The target was the gamma-glutamylcyclotransferase AIG2-like domain-containing protein from Deferribacter.

Its sequence, possibly a single domain: MYEYFFFYGTLRFGCPVSSIILKTAKYITTITLHGNLYLTEDKYPVFVPGSSGTVVGDIFEVPSNLITQLDDYEDINSQYSPYKRVKMIKNNITFWVYAANENFIKQLNKSKKIPSGDWIKFIKKHRHKLVEK

The starting minibinder: MEYNEEVRKVLKELKNIYIAELKKFMRWYLKQLRRMHESGELSEEEFKKELEELKKDHEYIAEFYEKKGGNSKGFRKFFEELFKQ

In silico complex, binder last:
């Protein structure tokens, strides 16, 4: 059994973590979704779907037995997680996305938009930052 | 398990890139170790060994940030809280 996923953050193709967690998954293609990408206080990206804006991400074909590990990585069962796993459709493909949950949306004004909507581009520009408080 | 060498390589790579990714990966790895222990894939002794190695990796990374002039207090607190769960 396989499921499609849209990954826009640290699990994108070529990211270090992707080589471990998605080892048995298959990269399919890179697409865009309407919406915006925000940087959390913990310095990782959260996708907020919308009618405008552009977010770049990768479609993977994922063995269903990895879904628990993916939910663990995104920490979706924590009350502090900004994510929920939802299904979306584009180009007649149905896929999962770790998108903003209600808690994150309530505090959206405290988060900064990533202007390009592209996590890979953002990290390349800021790769020398050691962000620790 | 076969992940421990690959996991260490990723941890070392991430320390030079972005601390947030490192934290997410460490949390994930600990969850996998706990699952494997609960399922019987790791013995009690193997699980304890992996936890000690993870603690050593954390200390190495914290010291790396301190040597670069960074503040490691948040990273050390993150790790302490991770083990309480």
């Amino acid at each position: 059994m396989y499921e499609y996923f849209f990954f826009y953050g640290t699990l994108r193709f070529g990211c270090p973590v992707s080589s471990i967690i998605l080892k048995t998954a298959k990269y399919i293609t890179t697409i865009t979704l309407h919406g915006n990408l925000y940087l959390t206080e913990d310095k990782y990206p959260v996708f907020v779907p919308g009618s405008s804006g552009t977010v770049v991400g990768d479609i993977f074909e994922v063995p269903s037995n990895l879904i628990t590990q993916l939910d663990d990585y995104e920490d979706i069962n924590s009350q502090y997680s900004p994510y929920k796993r939802v299904k979306m459709i584009k180009n007649n493909i149905t896929f999962w996305v770790y998108a903003a949950n209600e808690n994150f949306i309530k505090q959206l004004n405290k988060s900064k938009k990533i202007p390009s909507g592209d996590w890979i581009k953002f990290i390349k520009k800021h790769r020398h930052k050691l962000v620790e408080k | 398990m076969e992940y421990n060498e690959e996991v260490r390589k990723v941890l070392k790579e991430l320390k030079n890139i972005y601390i947030a990714e490192l934290k997410k990966f460490m949390r994930w790895y600990l969850k996998q170790l706990r699952r494997m222990h609960e399922s019987g894939e790791l013995s009690e002794e193997e699980f304890k060994k992996e936890l000690e190695e993870l603690k050593k990796d954390h200390e190495y990374i914290a010291e790396f940030y301190e040597k670069k002039g960074g503040n490691s207090k948040g990273f050390r607190k993150f790790f302490e809280e991770l083990f309480k769960q």

All the structures and binding effects here came from computation, and none was measured.

The first variant changed the binder's arginine 27 to histidine and lysine 68 to phenylalanine. The old residues only grazed the target's Asp75 and Leu130, respectively. This variant was expected to be a weaker binder, so the starting design remained the baseline. It could not be placed reliably on the target, and such marginal contacts did not explain the decline.

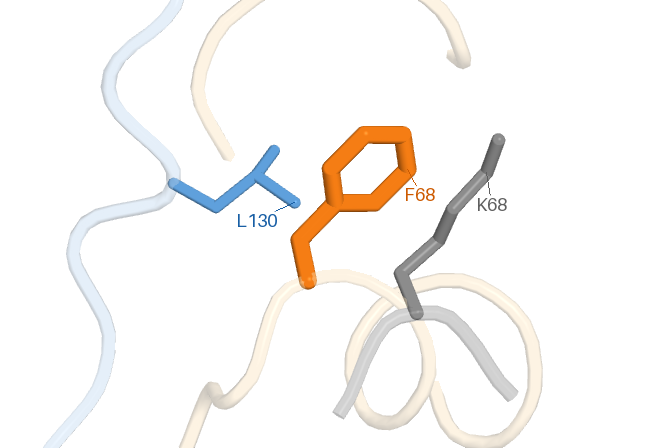
Lysine 68 to phenylalanine near target Leu130, overlaid on the earlier pose, with the old side chain gray, the new one orange and target residues blue. In every panel, a dashed line is a polar contact in that particular model; the text counts only contacts that most of the models share.

Next came tyrosine 18 to glutamate and phenylalanine 75 to leucine. Tyr18, in a binder loop, lay against target Lys43 and Trp119 and hydrogen-bonded to the Lys43 backbone, while Phe75, in helix 4, brushed target Glu132. Predicted binding was about the same, and neither substitution was kept. Glu18 met target Leu130, and binder Tyr65 reached target Val131 and Glu132, perhaps compensating for the lost ring.

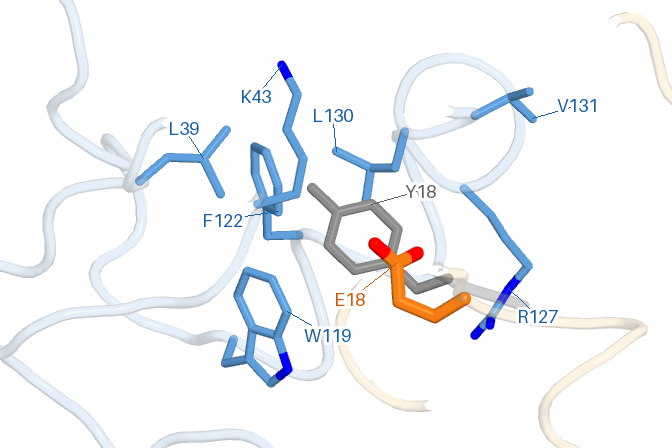
Tyrosine 18 to glutamate, with target Lys43, Trp119 and Leu130.

Tryptophan 28 to phenylalanine was paired with serine 72 to valine. From helix 2, Trp28 touched target Ile20, Ile21, Gln69, Asp72 and Tyr73 and hydrogen-bonded to the Gln69 backbone; Ser72, in a loop, had no stable partner. The variant was expected to bind much like the baseline, which stayed. Phenylalanine lost Ile20 and the hydrogen bond but kept the rest, suggesting that a smaller aromatic ring could do much of the job.

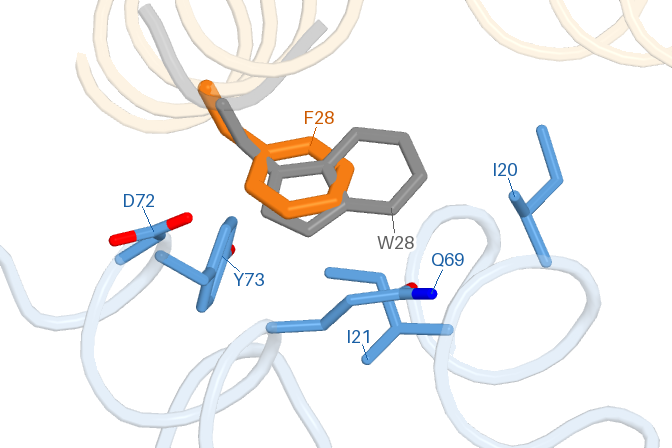
Tryptophan 28 to phenylalanine among target Ile20, Ile21, Gln69, Asp72 and Tyr73.

Another variant took asparagine 4 to serine and glutamate 21 to proline. Asn4, in helix 1, made no lasting contact, and Glu21 rested on target Thr10. A stronger binder was expected, and this became the baseline. Ser4 stayed free and Pro21 still touched Thr10, so the contacts offered no explanation. Proline may have steadied the beginning of helix 2, though its effect was not isolated.

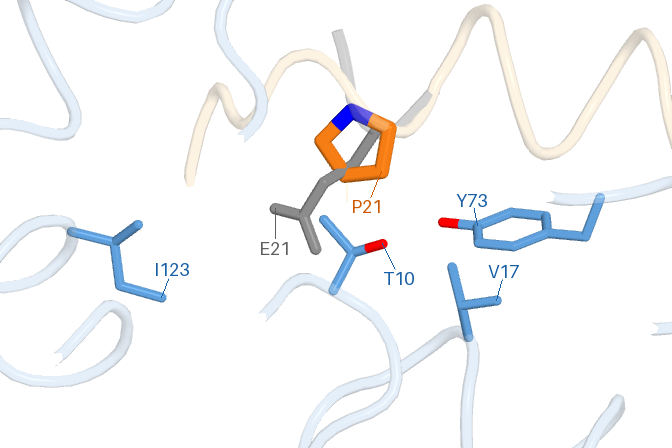
Glutamate 21 to proline, with target Thr10, Val17, Tyr73 and Ile123.

Then came isoleucine 17 to glutamate and lysine 31 to leucine. Ile17, ending helix 1, touched target Pro16; Lys31, in helix 2, lay against target Asp72 and formed a salt bridge with Asp75. The result was expected to be a stronger binder, and both substitutions were kept. Glu17 paired with target Arg127, Leu31 stayed against Asp72, and binder Lys23 gained a bridge to target Asp42. The new charge pairs may have outweighed the lost one.

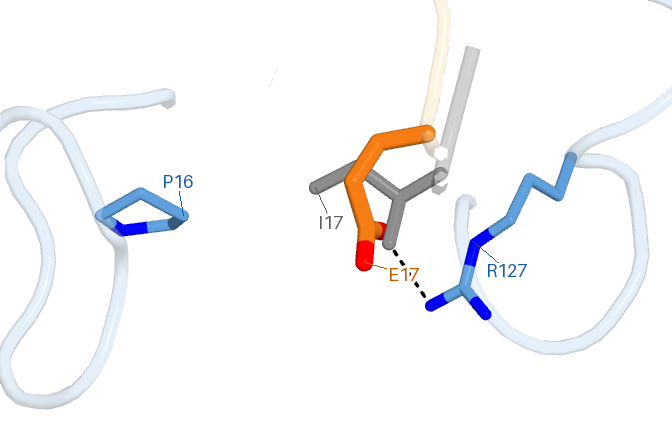
Isoleucine 17 to glutamate, with target Pro16 and Arg127.

Leucine 31 to alanine and glutamine 32 to alanine shortened neighbors in helix 2. Leu31 had touched target Asp72, while Gln32 hydrogen-bonded to it and leaned on target Gln69. This variant was expected to be a far weaker binder and was dropped. Neither alanine held a contact, and binder Trp28 lost its Asp72 contact and Gln69 hydrogen bond. Together, the longer side chains probably secured this end of the helix.

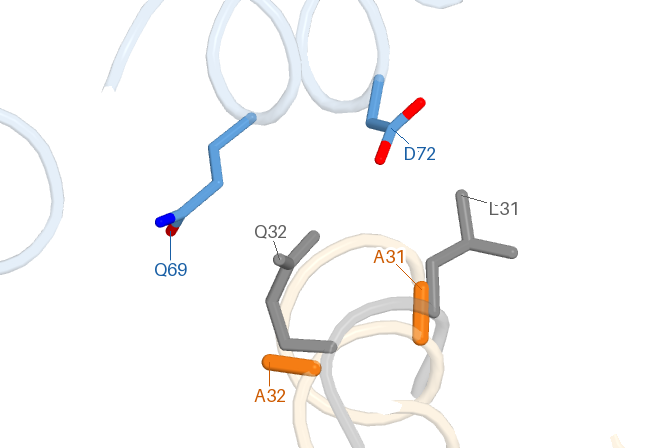
Leucine 31 and glutamine 32 to alanine, with target Gln69 and Asp72.

Valine 10 to serine came with leucine 31 to proline. Val10, in helix 1, covered target Pro16 and Ile20, and Leu31 met target Asp72. The prediction was for a much weaker binder, so the baseline held. No dependable pose emerged. Serine may have suited the nonpolar patch poorly, and a mid-helix proline, unable to donate a backbone hydrogen bond, may have distorted helix 2.

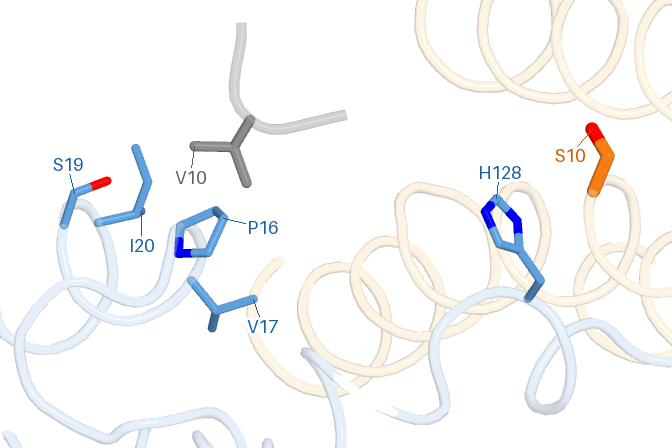
Valine 10 to serine, overlaid on the earlier pose near target Pro16, Val17 and Ile20.

The next pair was lysine 23 to alanine and phenylalanine 75 to tyrosine. Binder Lys23 formed a salt bridge with target Asp42, and Phe75 skimmed target Glu132. Expected to be a weaker binder, the variant was set aside. Neither new residue had a steady partner, and the missing salt bridge was a plausible cause.

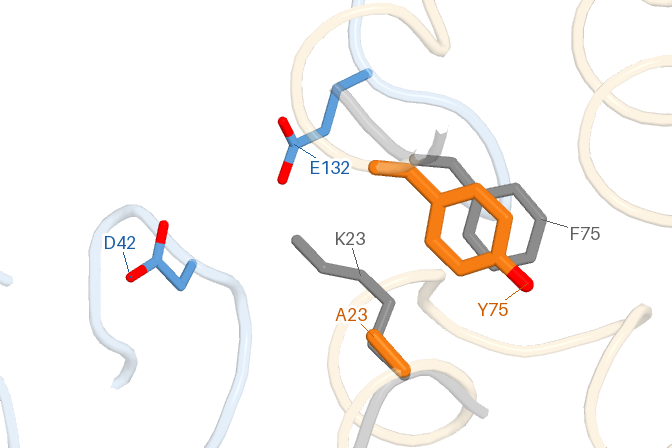
Lysine 23 to alanine and phenylalanine 75 to tyrosine, with target Asp42 and Glu132.

Tyrosine 3 to valine accompanied leucine 14 to tyrosine. Tyr3, in the opening loop, touched target Ile20, and Leu14, in helix 1, sat on target Pro16 and Val17. A weaker binder was expected, and neither was retained. Val3 lost its contact, while Tyr14 kept both partners. Either the lost packing or the bulkier, more polar ring could have been responsible.

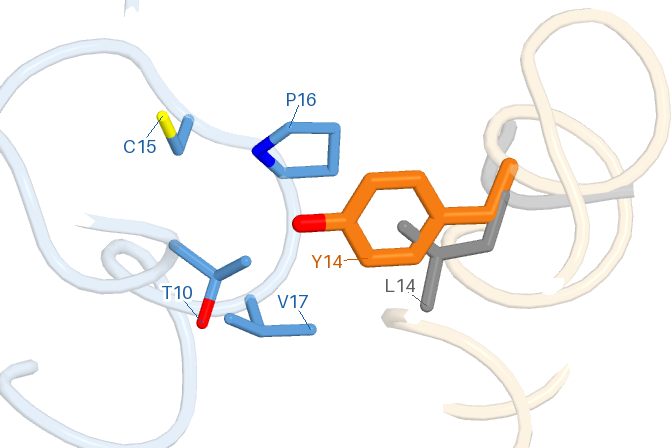
Leucine 14 to tyrosine, with target Thr10, Cys15, Pro16 and Val17.

Within helix 2, a variant changed isoleucine 19 to valine and arginine 35 to lysine. Ile19 had no regular contact, whereas Arg35 formed a salt bridge with target Asp72. This one was expected to be a stronger binder and became the baseline. Val19 now touched target Glu132 and Lys35 preserved the bridge, although binder Gln32 slipped off target Gln69. The helix may have settled a little differently, but neither substitution could be credited alone.

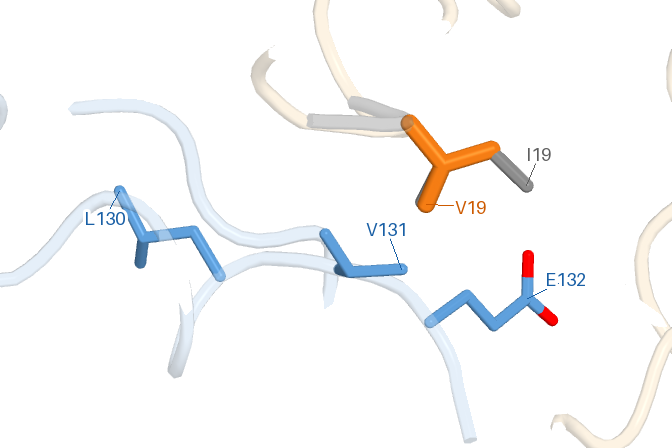
Isoleucine 19 to valine, with target Leu130, Val131 and Glu132.

Tyrosine 18 to asparagine was then combined with lysine 23 to glutamate. In this baseline, Tyr18 lay on target Ile123 and binder Lys23 paired with target Glu132. The combination was expected to bind more weakly and was discarded. Asn18 had no stable contact, Glu23 paired with target Lys43 instead, and binder Glu6 left target Ile20. The new bridge apparently did not cover the losses.

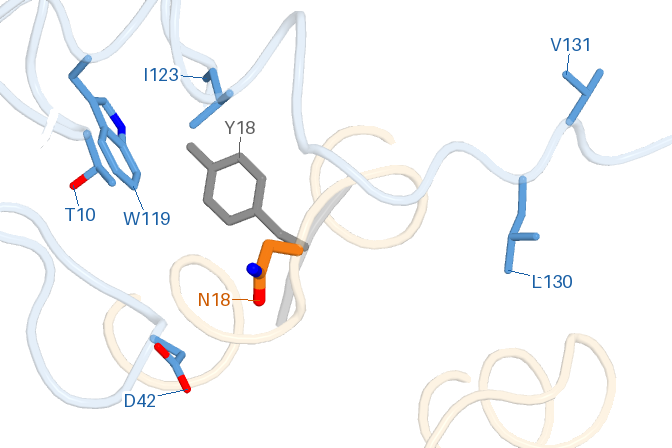
Tyrosine 18 to asparagine, with target Asp42, Trp119 and Ile123.

Tyrosine 18 to asparagine also appeared with tryptophan 28 to phenylalanine. Tyr18 touched target Ile123, and Trp28 occupied its site between target Ile20 and Tyr73. A weaker binder was predicted, leaving the baseline unchanged. Asn18 still reached Ile123, while Phe28 again lost Ile20 and the Gln69 hydrogen bond. Each position had tolerated a substitution earlier, so the cost may have come from asparagine itself or from shrinking both residues together.

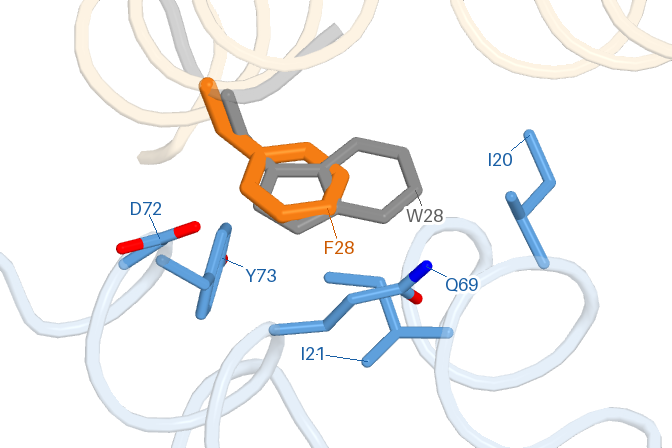
Tryptophan 28 to phenylalanine, with target Ile20, Gln69 and Tyr73.

Next were glutamate 6 to aspartate and phenylalanine 75 to isoleucine. Glu6, in helix 1, touched target Ile20 and bridged to the target's Lys23; Phe75 just reached target Glu132. The variant was expected to be a weaker binder and was not kept. Asp6 retained both contacts, Ile75 had none, and binder Arg27 came away from target Asp75. These small shifts left the cause unclear.

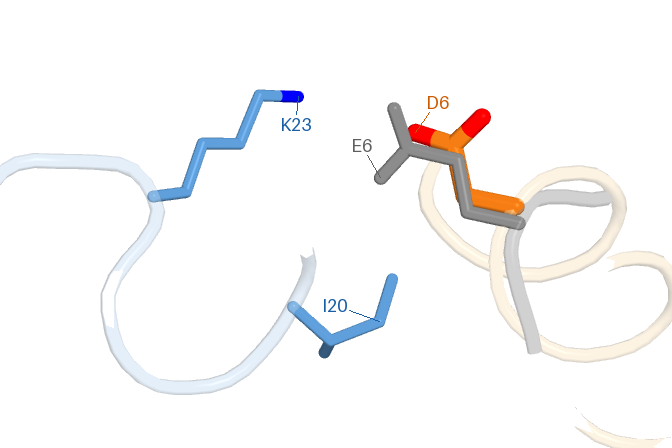
Glutamate 6 to aspartate, with target Ile20 and Lys23.

One variant combined glutamate 2 to proline, tyrosine 3 to serine and glutamate 13 to lysine. Glu2 had no steady partner, Tyr3 now only grazed target Ile20, and Glu13, in helix 1, touched target Pro16. Together they were expected to make a stronger binder, and all three entered the baseline. Pro2 settled on Ile20, which Ser3 and binder Glu6 no longer held, while Lys13 stayed on Pro16. Proline's nonpolar ring may have suited Ile20, though its share was not isolated.

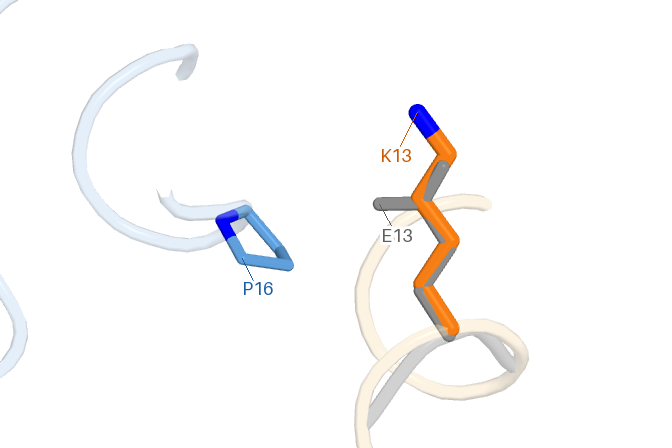
Glutamate 13 to lysine beside target Pro16.

Valine 10 to leucine was tried with glycine 70 to valine. Val10 sat on target Pro16 and Ile20, and Gly70, in a loop, had no lasting contact. Expected binding hardly changed, so the baseline stood. Leu10 added target Val17, and binder Glu6 and Glu17 gained packing against target Ile20 and Arg127, respectively. However, binder Trp28 lost Ile20, so gains and losses may have canceled.

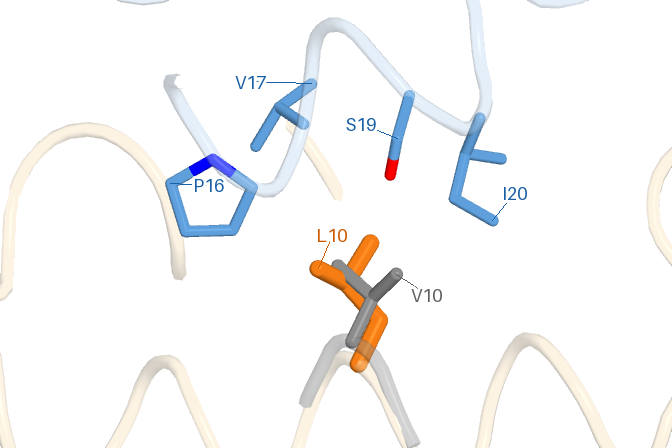
Valine 10 to leucine, with target Pro16, Val17, Ser19 and Ile20.

Leucine 22 to valine came with lysine 23 to glutamate. Leu22 had no stable target partner, while binder Lys23 bridged both target Asp42 and Glu132. This was expected to be a weaker binder and was dropped. Glu23 turned to target Lys133, and binder Arg27 lost its hydrogen bond to the target's Tyr73 backbone. Extra packing elsewhere apparently could not offset placing a negative charge near two acidic residues.

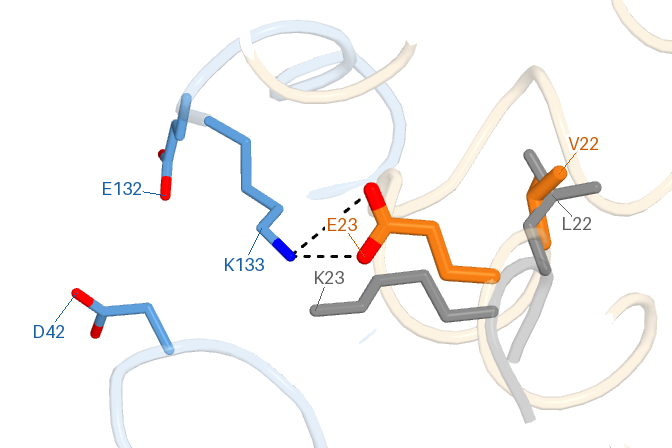
Leucine 22 to valine and lysine 23 to glutamate, with target Asp42, Glu132 and Lys133.

Lysine 23 to glutamate was also paired with lysine 48 to glutamine. Binder Lys23 held the same bridges, and Lys48, in helix 3, made no steady contact. The expectation was a weaker binder, and the baseline remained. Glu23 scarcely reached target Lys133, and binder Arg27 lost both target Tyr73 and Asp75. Every variant lacking this lysine at position 23 had fared worse, which suggested that its positive charge mattered.

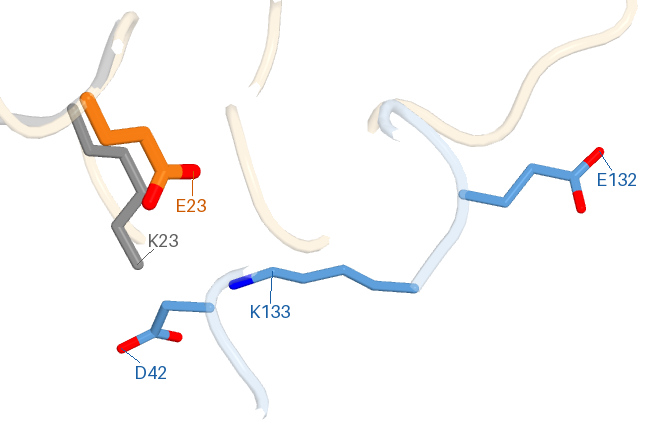
Lysine 23 to glutamate, with target Asp42, Glu132 and Lys133.

The best design overall carried Pro2, Ser3, Ser4, Lys13, Glu17, Val19, Pro21, Leu31 and Lys35. It was expected to be a far stronger binder than the start, and its interface was predicted with confidence.

Its sequence: MPSSEEVRKVLKKLKNEYVAPLKKFMRWYLLQLRKMHESGELSEEEFKKELEELKKDHEYIAEFYEKKGGNSKGFRKFFEELFKQ

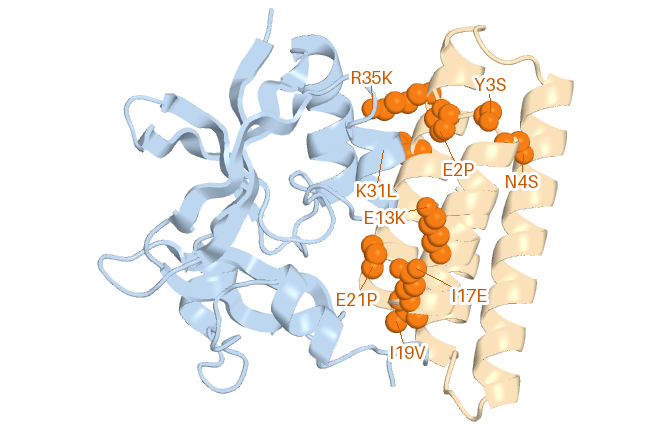
The final complex, with the target pale blue, the binder pale orange and side chains that differ from the start as orange spheres.

So what did this target want? The predictions favored nonpolar side chains over its Pro16, Val17 and Ile20, supplied by binder Pro2, Val10, Leu14 and Phe25, with leucine tolerated at position 10. They favored an aromatic ring at binder position 28, with Leu31, a hydrogen-bonding Gln32 and a positive residue at 35 gathered around target Asp72. They also favored complementary charges: binder Lys23 at target Asp42 and Glu132, binder Lys24 at target Glu74, and binder Glu6 at target Lys23. Binder Tyr18 lay against target Trp119 and Ile123, and proline fitted at position 21, early in helix 2.

Because substitutions always came together, the warnings were inferences. The predictions argued against removing or reversing the charge at binder position 23, trimming 31 and 32 to alanine, pairing serine at 10 with proline at 31, and placing tyrosine at 14 or asparagine at 18.